Minibinder variants against an Aha1-like domain

The site poses a problem of mixed chemistry: nonpolar side chains lie among acidic residues and an arginine, spread largely over strands and loops. A binder has to cover the greasy surface while leaving the charges either paired or in water. The target is Activator of Hsp90 ATPase homologue 1/2-like C-terminal domain-containing protein, and the binder is a 77-residue helical miniprotein. All structures and binding outcomes here are computed, not measured.

Target sequence: MTENLGELTITRELPAGPDAVFRAYVEPEQFVRFWGPVGTHVELDTVTIEPKVGGRYDSTMTIDATGDTFPLRSTITAFVPGELLVIREEGVGMSSSLAFKDLGDGRTEVVLHQTDVPEMFRGPEAEAGMNSSFDRLVEHLSAQR

Starting binder: PTIEEKVFKKLKKFQKRFPKAFKFAKKNYDSKDSDKKTLVGFIMRGLYQLLVEDPEFKGKISFDEFVKILFKYLREQ

Co-folded model of the target and the binder:
């Protein structure tokens, strides 16, 4: 059995310093404000984030159009506060690396690099979904200012 | 029974549990609308995660193989 796995990279500039952006990814009350593409949401009481290597990075995705919920279970595989968060999704097995670079003016460059990505999750449609999540994160961080 | 036949049996159970998600996926799995494709993608990821939690399927089928079987199931509805 052969699987066609690949990778993708998205780079975004975010309107907060790297510690603030990093906290948004690891604090459940912030995480639910942006996690997932437009058309989905996460309820706070479904989130378990254990901020350490080997910790859980779990949530339940609700599909707005149907009301169905699906668990998304991941393990943190790298954890360097303000600098690097890597998670590996259980089941599908793709890995997502978030690298945070201080741009020196209250802004952060985030590089999302995904590996072991099934073919259907690569390309313009997948990137649009991920960018919609980044747009929600920009909105969240901007409101905090 | 073949792995495909076992997966079809499980998909019938999932469809009873998630009828709206299957209806959405049937309508949209080949859509060119990126929002709908993304949502179908999340439905498929969720169903695959549930499938491989069952020891009968863990390590027996890749996500790409599951997607091919799921698309066949949806076409045959």
């Amino acid at each position: 059995m052969t699987e066609n796995l690949g990778e993708l990279t998205i780079t975004r500039e975010l309107p907060a310093g790297p510690d603030a952006v990093f906290r948004a990814y690891v604090e459940p009350e912030q995480f639910v404000r942006f996690w997932g593409p437009v058309g989905t949401h996460v309820e706070l009481d479904t989130v378990t984030i254990e901020p350490k290597v080997g910790g859980r990075y779990d949530s339940t995705m609700t599909i707005d159009a149907t009301g169905d919920t699906f668990p998304l279970r991941s393990t943190i595989t790298a954890f360097v506060p303000g600098e690097l968060l890597v998670i590996r999704e259980e089941g599908v097995g793709m890995s997502s690396s978030l690298a945070f670079k201080d741009l020196g003016d209250g802004r952060t460059e985030v590089v999302l690099h995904q590996t072991d990505v099934p073919e259907m999750f690569r390309g313009p449609e997948a990137e649009a979904g991920m960018n919609s999540s980044f747009d929600r994160l920009v909105e969240h961080l901007s409101a905090q200012r | 029974p073949t792995i495909e036949e076992k997966v079809f049996k499980k998909l019938k159970k999932f469809q009873k549990r998630f009828p709206k998600a299957f209806k959405f996926a049937k309508k949209n799995y080949d859509s060119k609308d990126s929002d709908k494709k993304t949502l179908v993608g999340f439905i498929m990821r969720g169903l695959y995660q549930l499938l491989v939690e069952d020891p009968e399927f863990k390590g027996k089928i890749s996500f790409d193989e599951f997607v091919k079987i799921l698309f066949k199931y949806l076409r045959e509805q």

Every mutation is in the binder. Each mutant is built on the baseline, the best design so far, and compared with it.

The F42→Y mutant is predicted to bind tighter than the starting design. On helix 3, both rings rest against target P37 and M61. The added hydroxyl makes the ring more polar but has no evident partner, so the contacts do not explain the gain. Y42 enters the baseline.

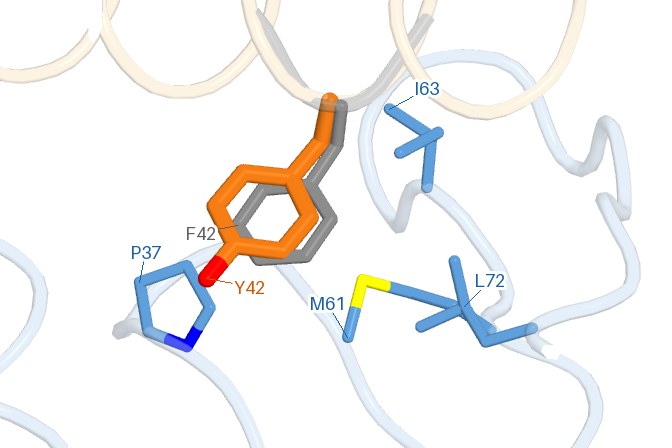
F42→Y beside target P37, M61, I63 and L72, with the old side chain gray, the new one orange and target residues blue. Throughout, dashed lines are the polar contacts of just the one model drawn; the text counts only contacts that most of the models share.

Bearing D64→H, the binder holds the target with about the same predicted strength. On helix 4, the aspartate's hydrogen bond to the backbone of target N4 gives way to histidine packing against target E3, and binder F24 loses touch with target A65. These changes may offset each other. D64 stays.

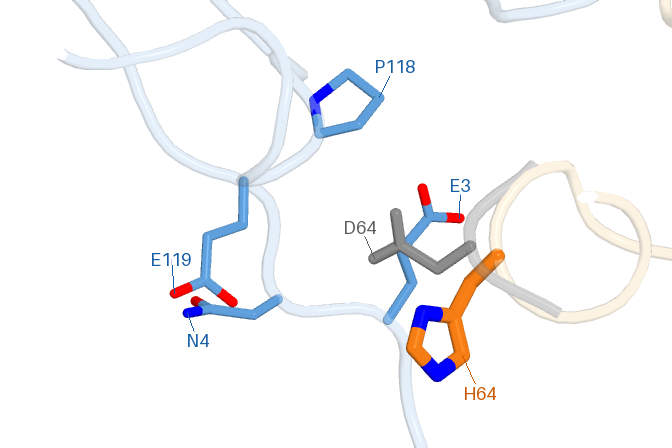
D64→H with target E3, N4, P118 and E119.

Introducing F63→I leaves the predicted affinity essentially unchanged. F63, on helix 4, sits among target V92, P118, M120 and F121. The smaller isoleucine reaches all but M120, suggesting that this nonpolar cluster does not require an aromatic partner. The baseline keeps F63.

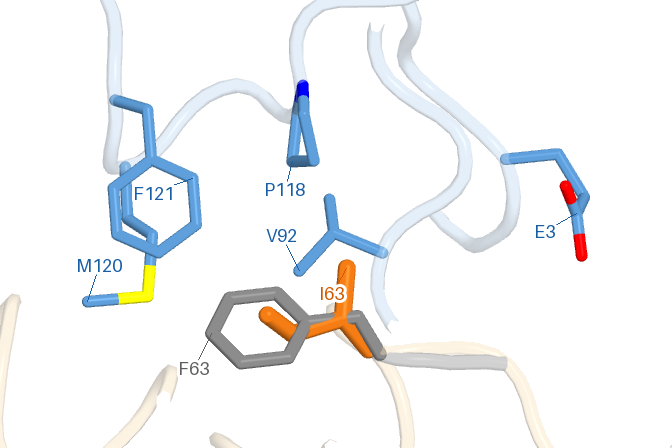
F63→I among target V92, P118, M120 and F121.

The computed affinity with R45→M roughly equals that of the baseline. The helix 3 arginine forms a salt bridge with target E89 and lies against target F121. Methionine gives up the bridge, keeps F121 and adds target V92, so nonpolar packing may compensate for the lost charge pair. R45 remains.

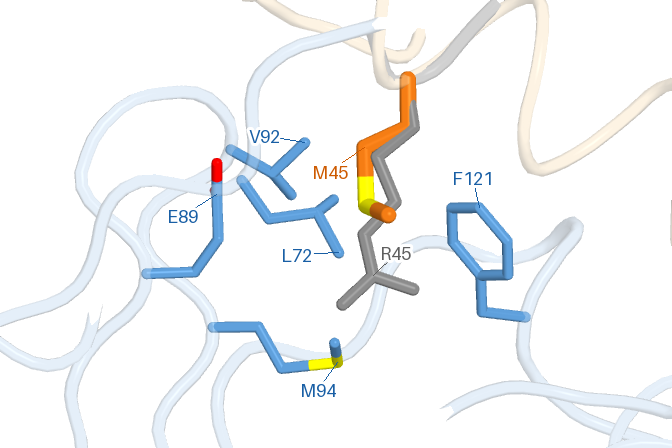
R45→M near target E89, V92 and F121.

With K60→H in place, modelled binding is about the same as for the baseline. This loop lysine only grazes target M1, and histidine makes no lasting contact, so there appears to be little to lose. The mutation is not kept.

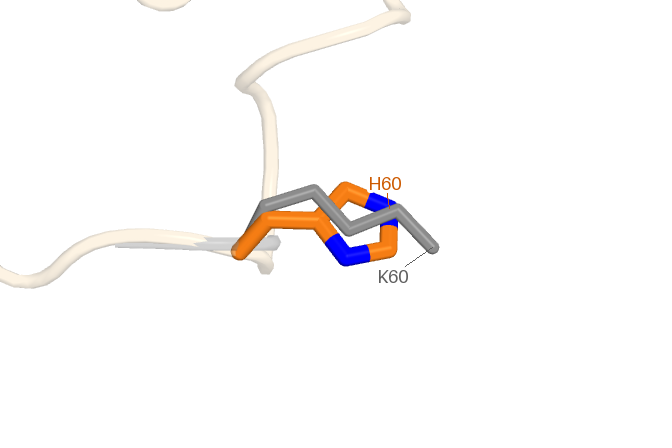
K60→H, with no target residue close enough to draw.

Next is K60→Y, which makes no appreciable difference to predicted binding. The larger ring also fails to settle against the target, consistent with a position at the fringe of the interface. K60 stays.

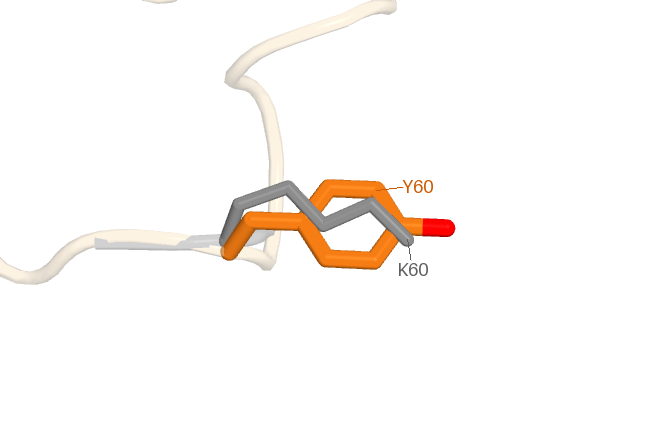
K60→Y, with no target residue within drawing range.

The Y42→M mutant binds tighter than the baseline in the prediction. Methionine touches the same target residues as tyrosine, P37 and M61. A flexible, unbranched chain may fit them more comfortably than either ring, though the unchanged contacts cannot establish that. M42 is carried forward.

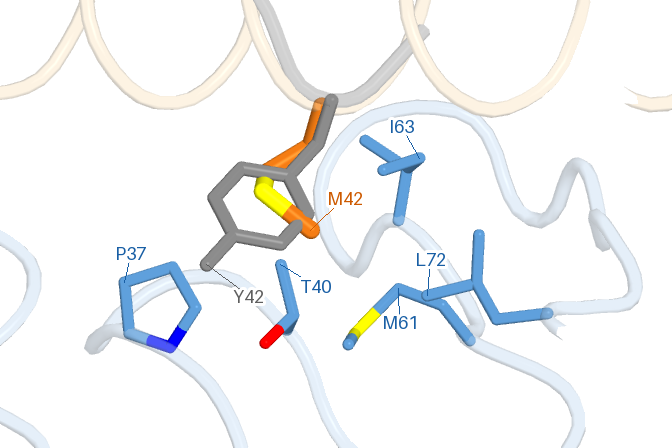
Y42→M with target P37, T40, M61, I63 and L72.

Bearing M42→Q/R45→Q, the binder is expected to bind about as strongly as before. Q42 preserves the packing against target P37 and M61, while Q45 keeps target F121 but loses the salt bridge to target E89. Glutamine resembles methionine in shape, so shape may matter more than hydrophobicity at 42, although the paired mutations could mask each other. Neither is kept.

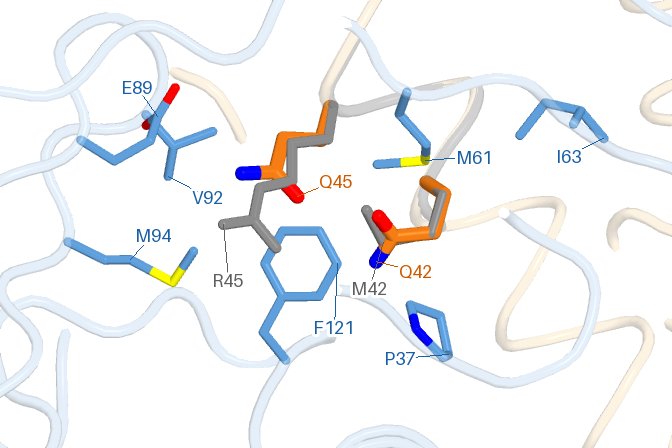
M42→Q/R45→Q near target P37, M61, E89 and F121.

Introducing D64→E roughly preserves the computed affinity. In this baseline, D64 only brushes target N4, P118 and E119. The longer glutamate settles against N4 but brings its negative charge close to E119, and repulsion may cancel the added contact. D64 is retained.

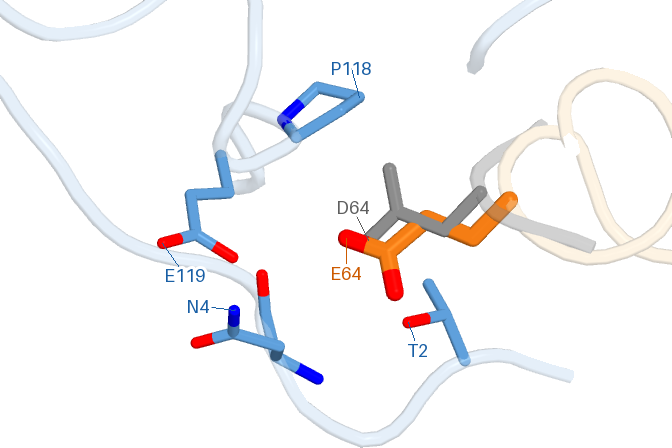
D64→E beside target T2, N4, P118 and E119.

The predicted affinity conferred by Y48→M/V52→I exceeds that of the baseline. Both positions lie on helix 3. M48 keeps the tyrosine's contact with target G91 and releases target V92. Where V52 scarcely reaches G91, isoleucine, one carbon larger, lies against both target E90 and G91. Elsewhere, binder R45 gains target V92, binder Q49 gains target P71, and binder D64 gains target P118. This suggests a closer overall fit, but neither mutation can be credited alone. Both join the baseline.

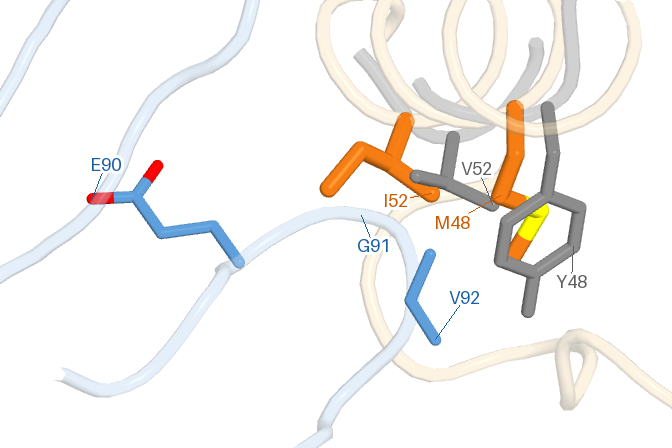
Y48→M/V52→I with target E90, G91 and V92.

With I43→R in place, predicted binding is far weaker than for the baseline. I43, on helix 3, nestles against target I63 and F70. The mutant cannot be placed reliably on the target, so its contacts are unknown. A likely cause is the cost of forcing a long, charged side chain into a hydrophobic patch. I43 stays.

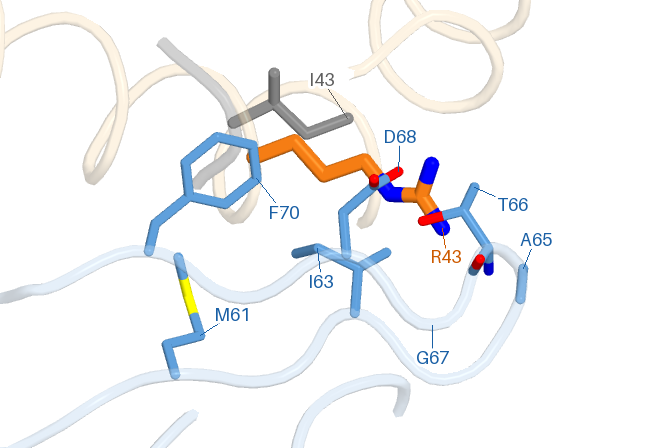
I43→R laid onto the earlier design's pose, near target M61, I63, D68 and F70.

Next is Q49→R, which hurts predicted binding. The helix 3 glutamine lies against target P71 and R73 and hydrogen-bonds to the backbone of target G91. Arginine trades that bond for a salt bridge with target E90, but puts its positive charge beside target R73. Binder D64 also loses its contacts with target P118 and E119. Repulsion and these losses plausibly outweigh the new bridge, and Q49 remains.

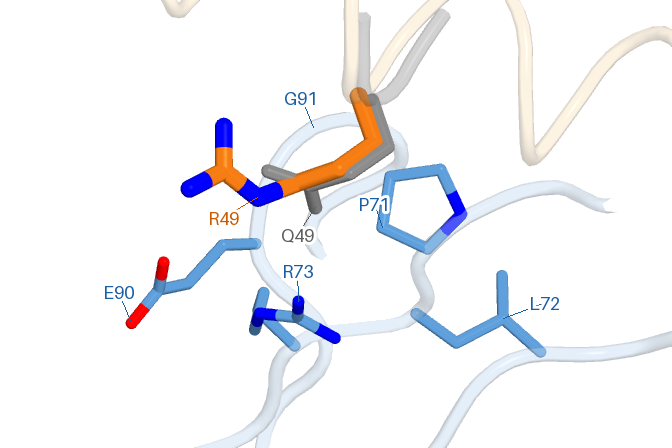
Q49→R among target P71, R73, E90 and G91.

The L39→Y mutant is computed to bind more weakly than the baseline. Either side chain on helix 3 touches target G39, and the differences appear elsewhere. Binder I43 loses target I63, while binder D64 loses target P118 and its hydrogen bond to the backbone of target E119. The bulkier ring may nudge the binder out of position. L39 is retained.

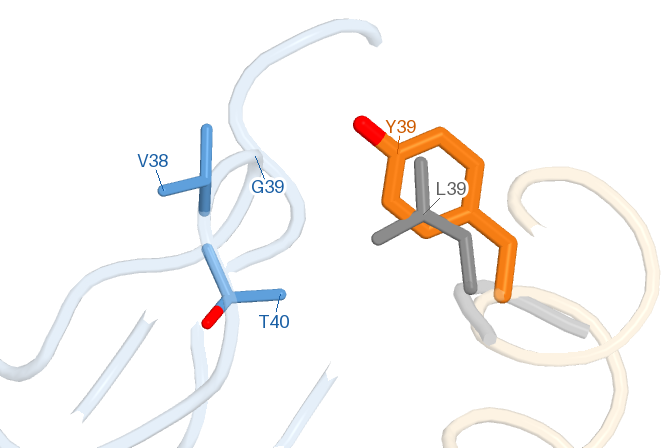
L39→Y beside target V38, G39 and T40.

Bearing E53→Y, the binder shows about the same modelled binding strength. A salt bridge from helix 3 to target R73 is replaced by ring packing against target P71 and R73. Binder K58 now pairs with target E90, and binder Q49 shifts its hydrogen bonding from the target G91 backbone to target E90 and the target R73 backbone. The rearrangement seems to be an even trade, and E53 stays.

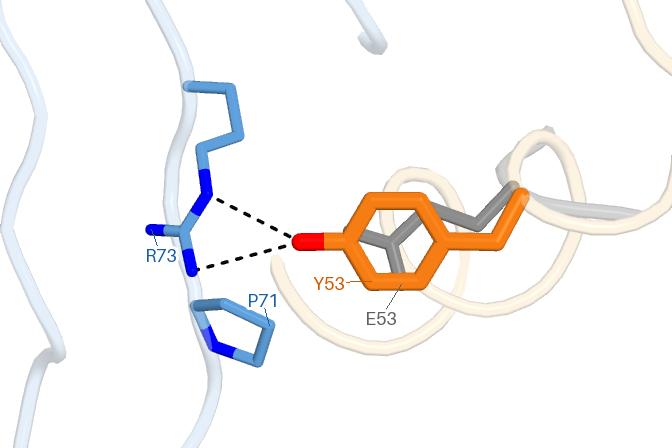
E53→Y with target P71 and R73.

Introducing K20→R/G41→T leaves the expected affinity about where it is. On helix 2, R20 keeps the lysine's contact with target T66, adding a hydrogen bond to that residue's backbone and a salt bridge to target D68. On helix 3, T41 leans on target F121, which glycine hardly reaches. The contacts do not explain why these additions bring no benefit. Neither mutation is carried forward.

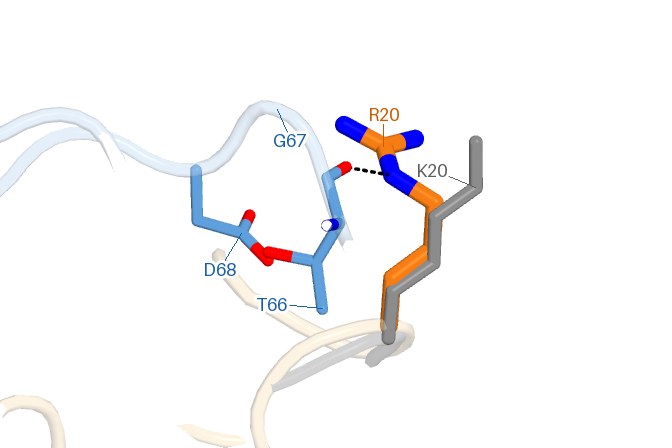
K20→R near target T66, G67 and D68.

The modelled affinity with K20→H/S34→R roughly matches that of the baseline. Histidine loosens the lysine's contact with target T66, while R34 on helix 3 lies against target E125 and A128, which serine only skims. The effects may cancel, or both may be small. The baseline is unchanged.

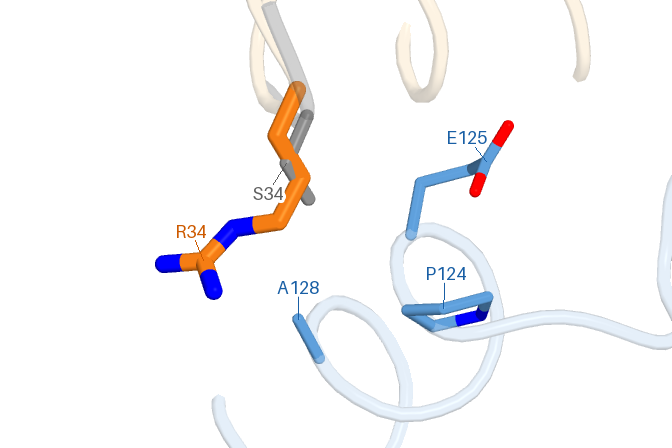
S34→R beside target P124, E125 and A128.

With Q49→S in place, predicted binding is about the same as for the baseline. Serine gives up the glutamine's packing and its bond to target G91, but hydrogen-bonds to the backbone of target P71. Taken with the arginine mutant, this suggests that neutral polar groups of different lengths suit this spot better than a long cation. Q49 stays.

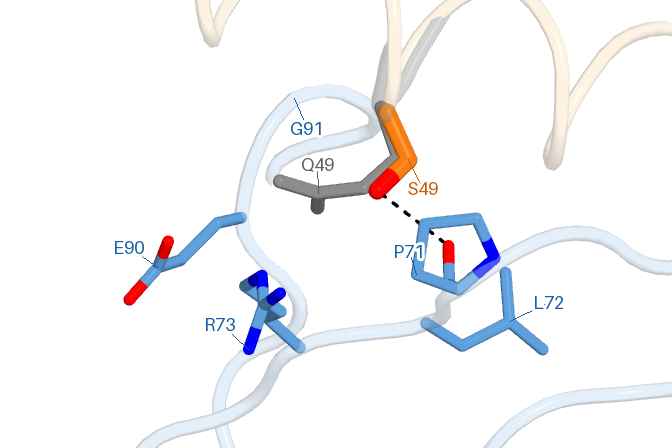
Q49→S with target P71, L72, R73, E90 and G91.

Next is T38→H, which leaves computed binding essentially unchanged. On helix 3, histidine keeps the contact with target P37 but drops the threonine's hydrogen bond to the target E125 backbone. Binder K37 loses target E125, and binder D64 loses its bond to target E119. In possible compensation, binder F24 gains target A65 and binder Q49 bonds to the target R73 backbone. T38 remains.

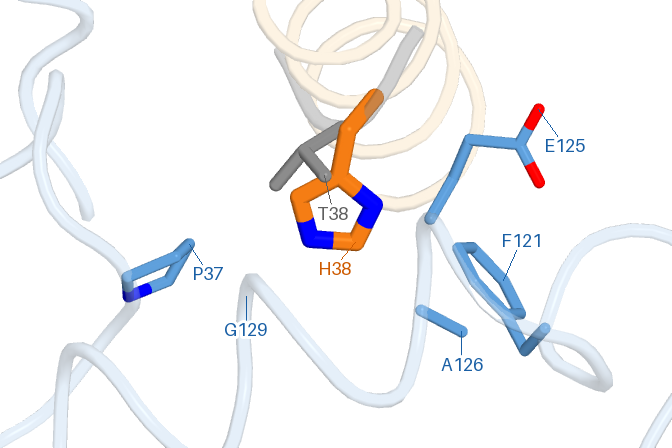
T38→H near target P37, F121, E125 and G129.

The best design overall is the start with F42→M/Y48→M/V52→I. It is predicted to bind far better than the starting binder, and its interface is modelled with confidence.

Final binder: PTIEEKVFKKLKKFQKRFPKAFKFAKKNYDSKDSDKKTLVGMIMRGLMQLLIEDPEFKGKISFDEFVKILFKYLREQ

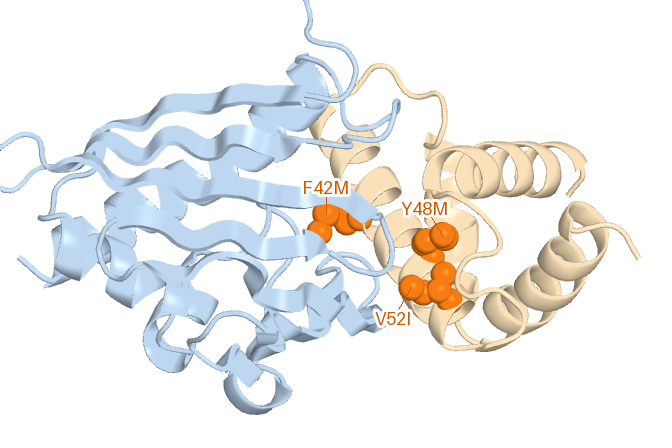
The final complex, with the target pale blue, the binder pale orange and the side chains of F42→M/Y48→M/V52→I as orange spheres.

The predictions favor an interface carried by binder helix 3, with moderately sized, mostly aliphatic side chains. That means isoleucine at 43 against target I63 and F70, leucine at 39 against target G39, and methionine in preference to a ring at 42 against target P37 and M61. Binder M48 and I52 are favored as a pair along the target loop at E90 and G91. Binder position 49 suits a neutral residue that can hydrogen-bond to target backbone, and on helix 4 either phenylalanine or isoleucine at 63 covers the nonpolar cluster around target F121.

The changes to avoid, by these predictions, are arginine at binder 43 above all, arginine at 49 beside target R73, and a bulky ring at 39. The salt bridges from binder 45 and 53 appear replaceable by packing, and the mutations tried at binder 20, 34, 38, 41, 60 and 64 make little net difference. On this target, the predictions favor a close fit over additional charge pairs.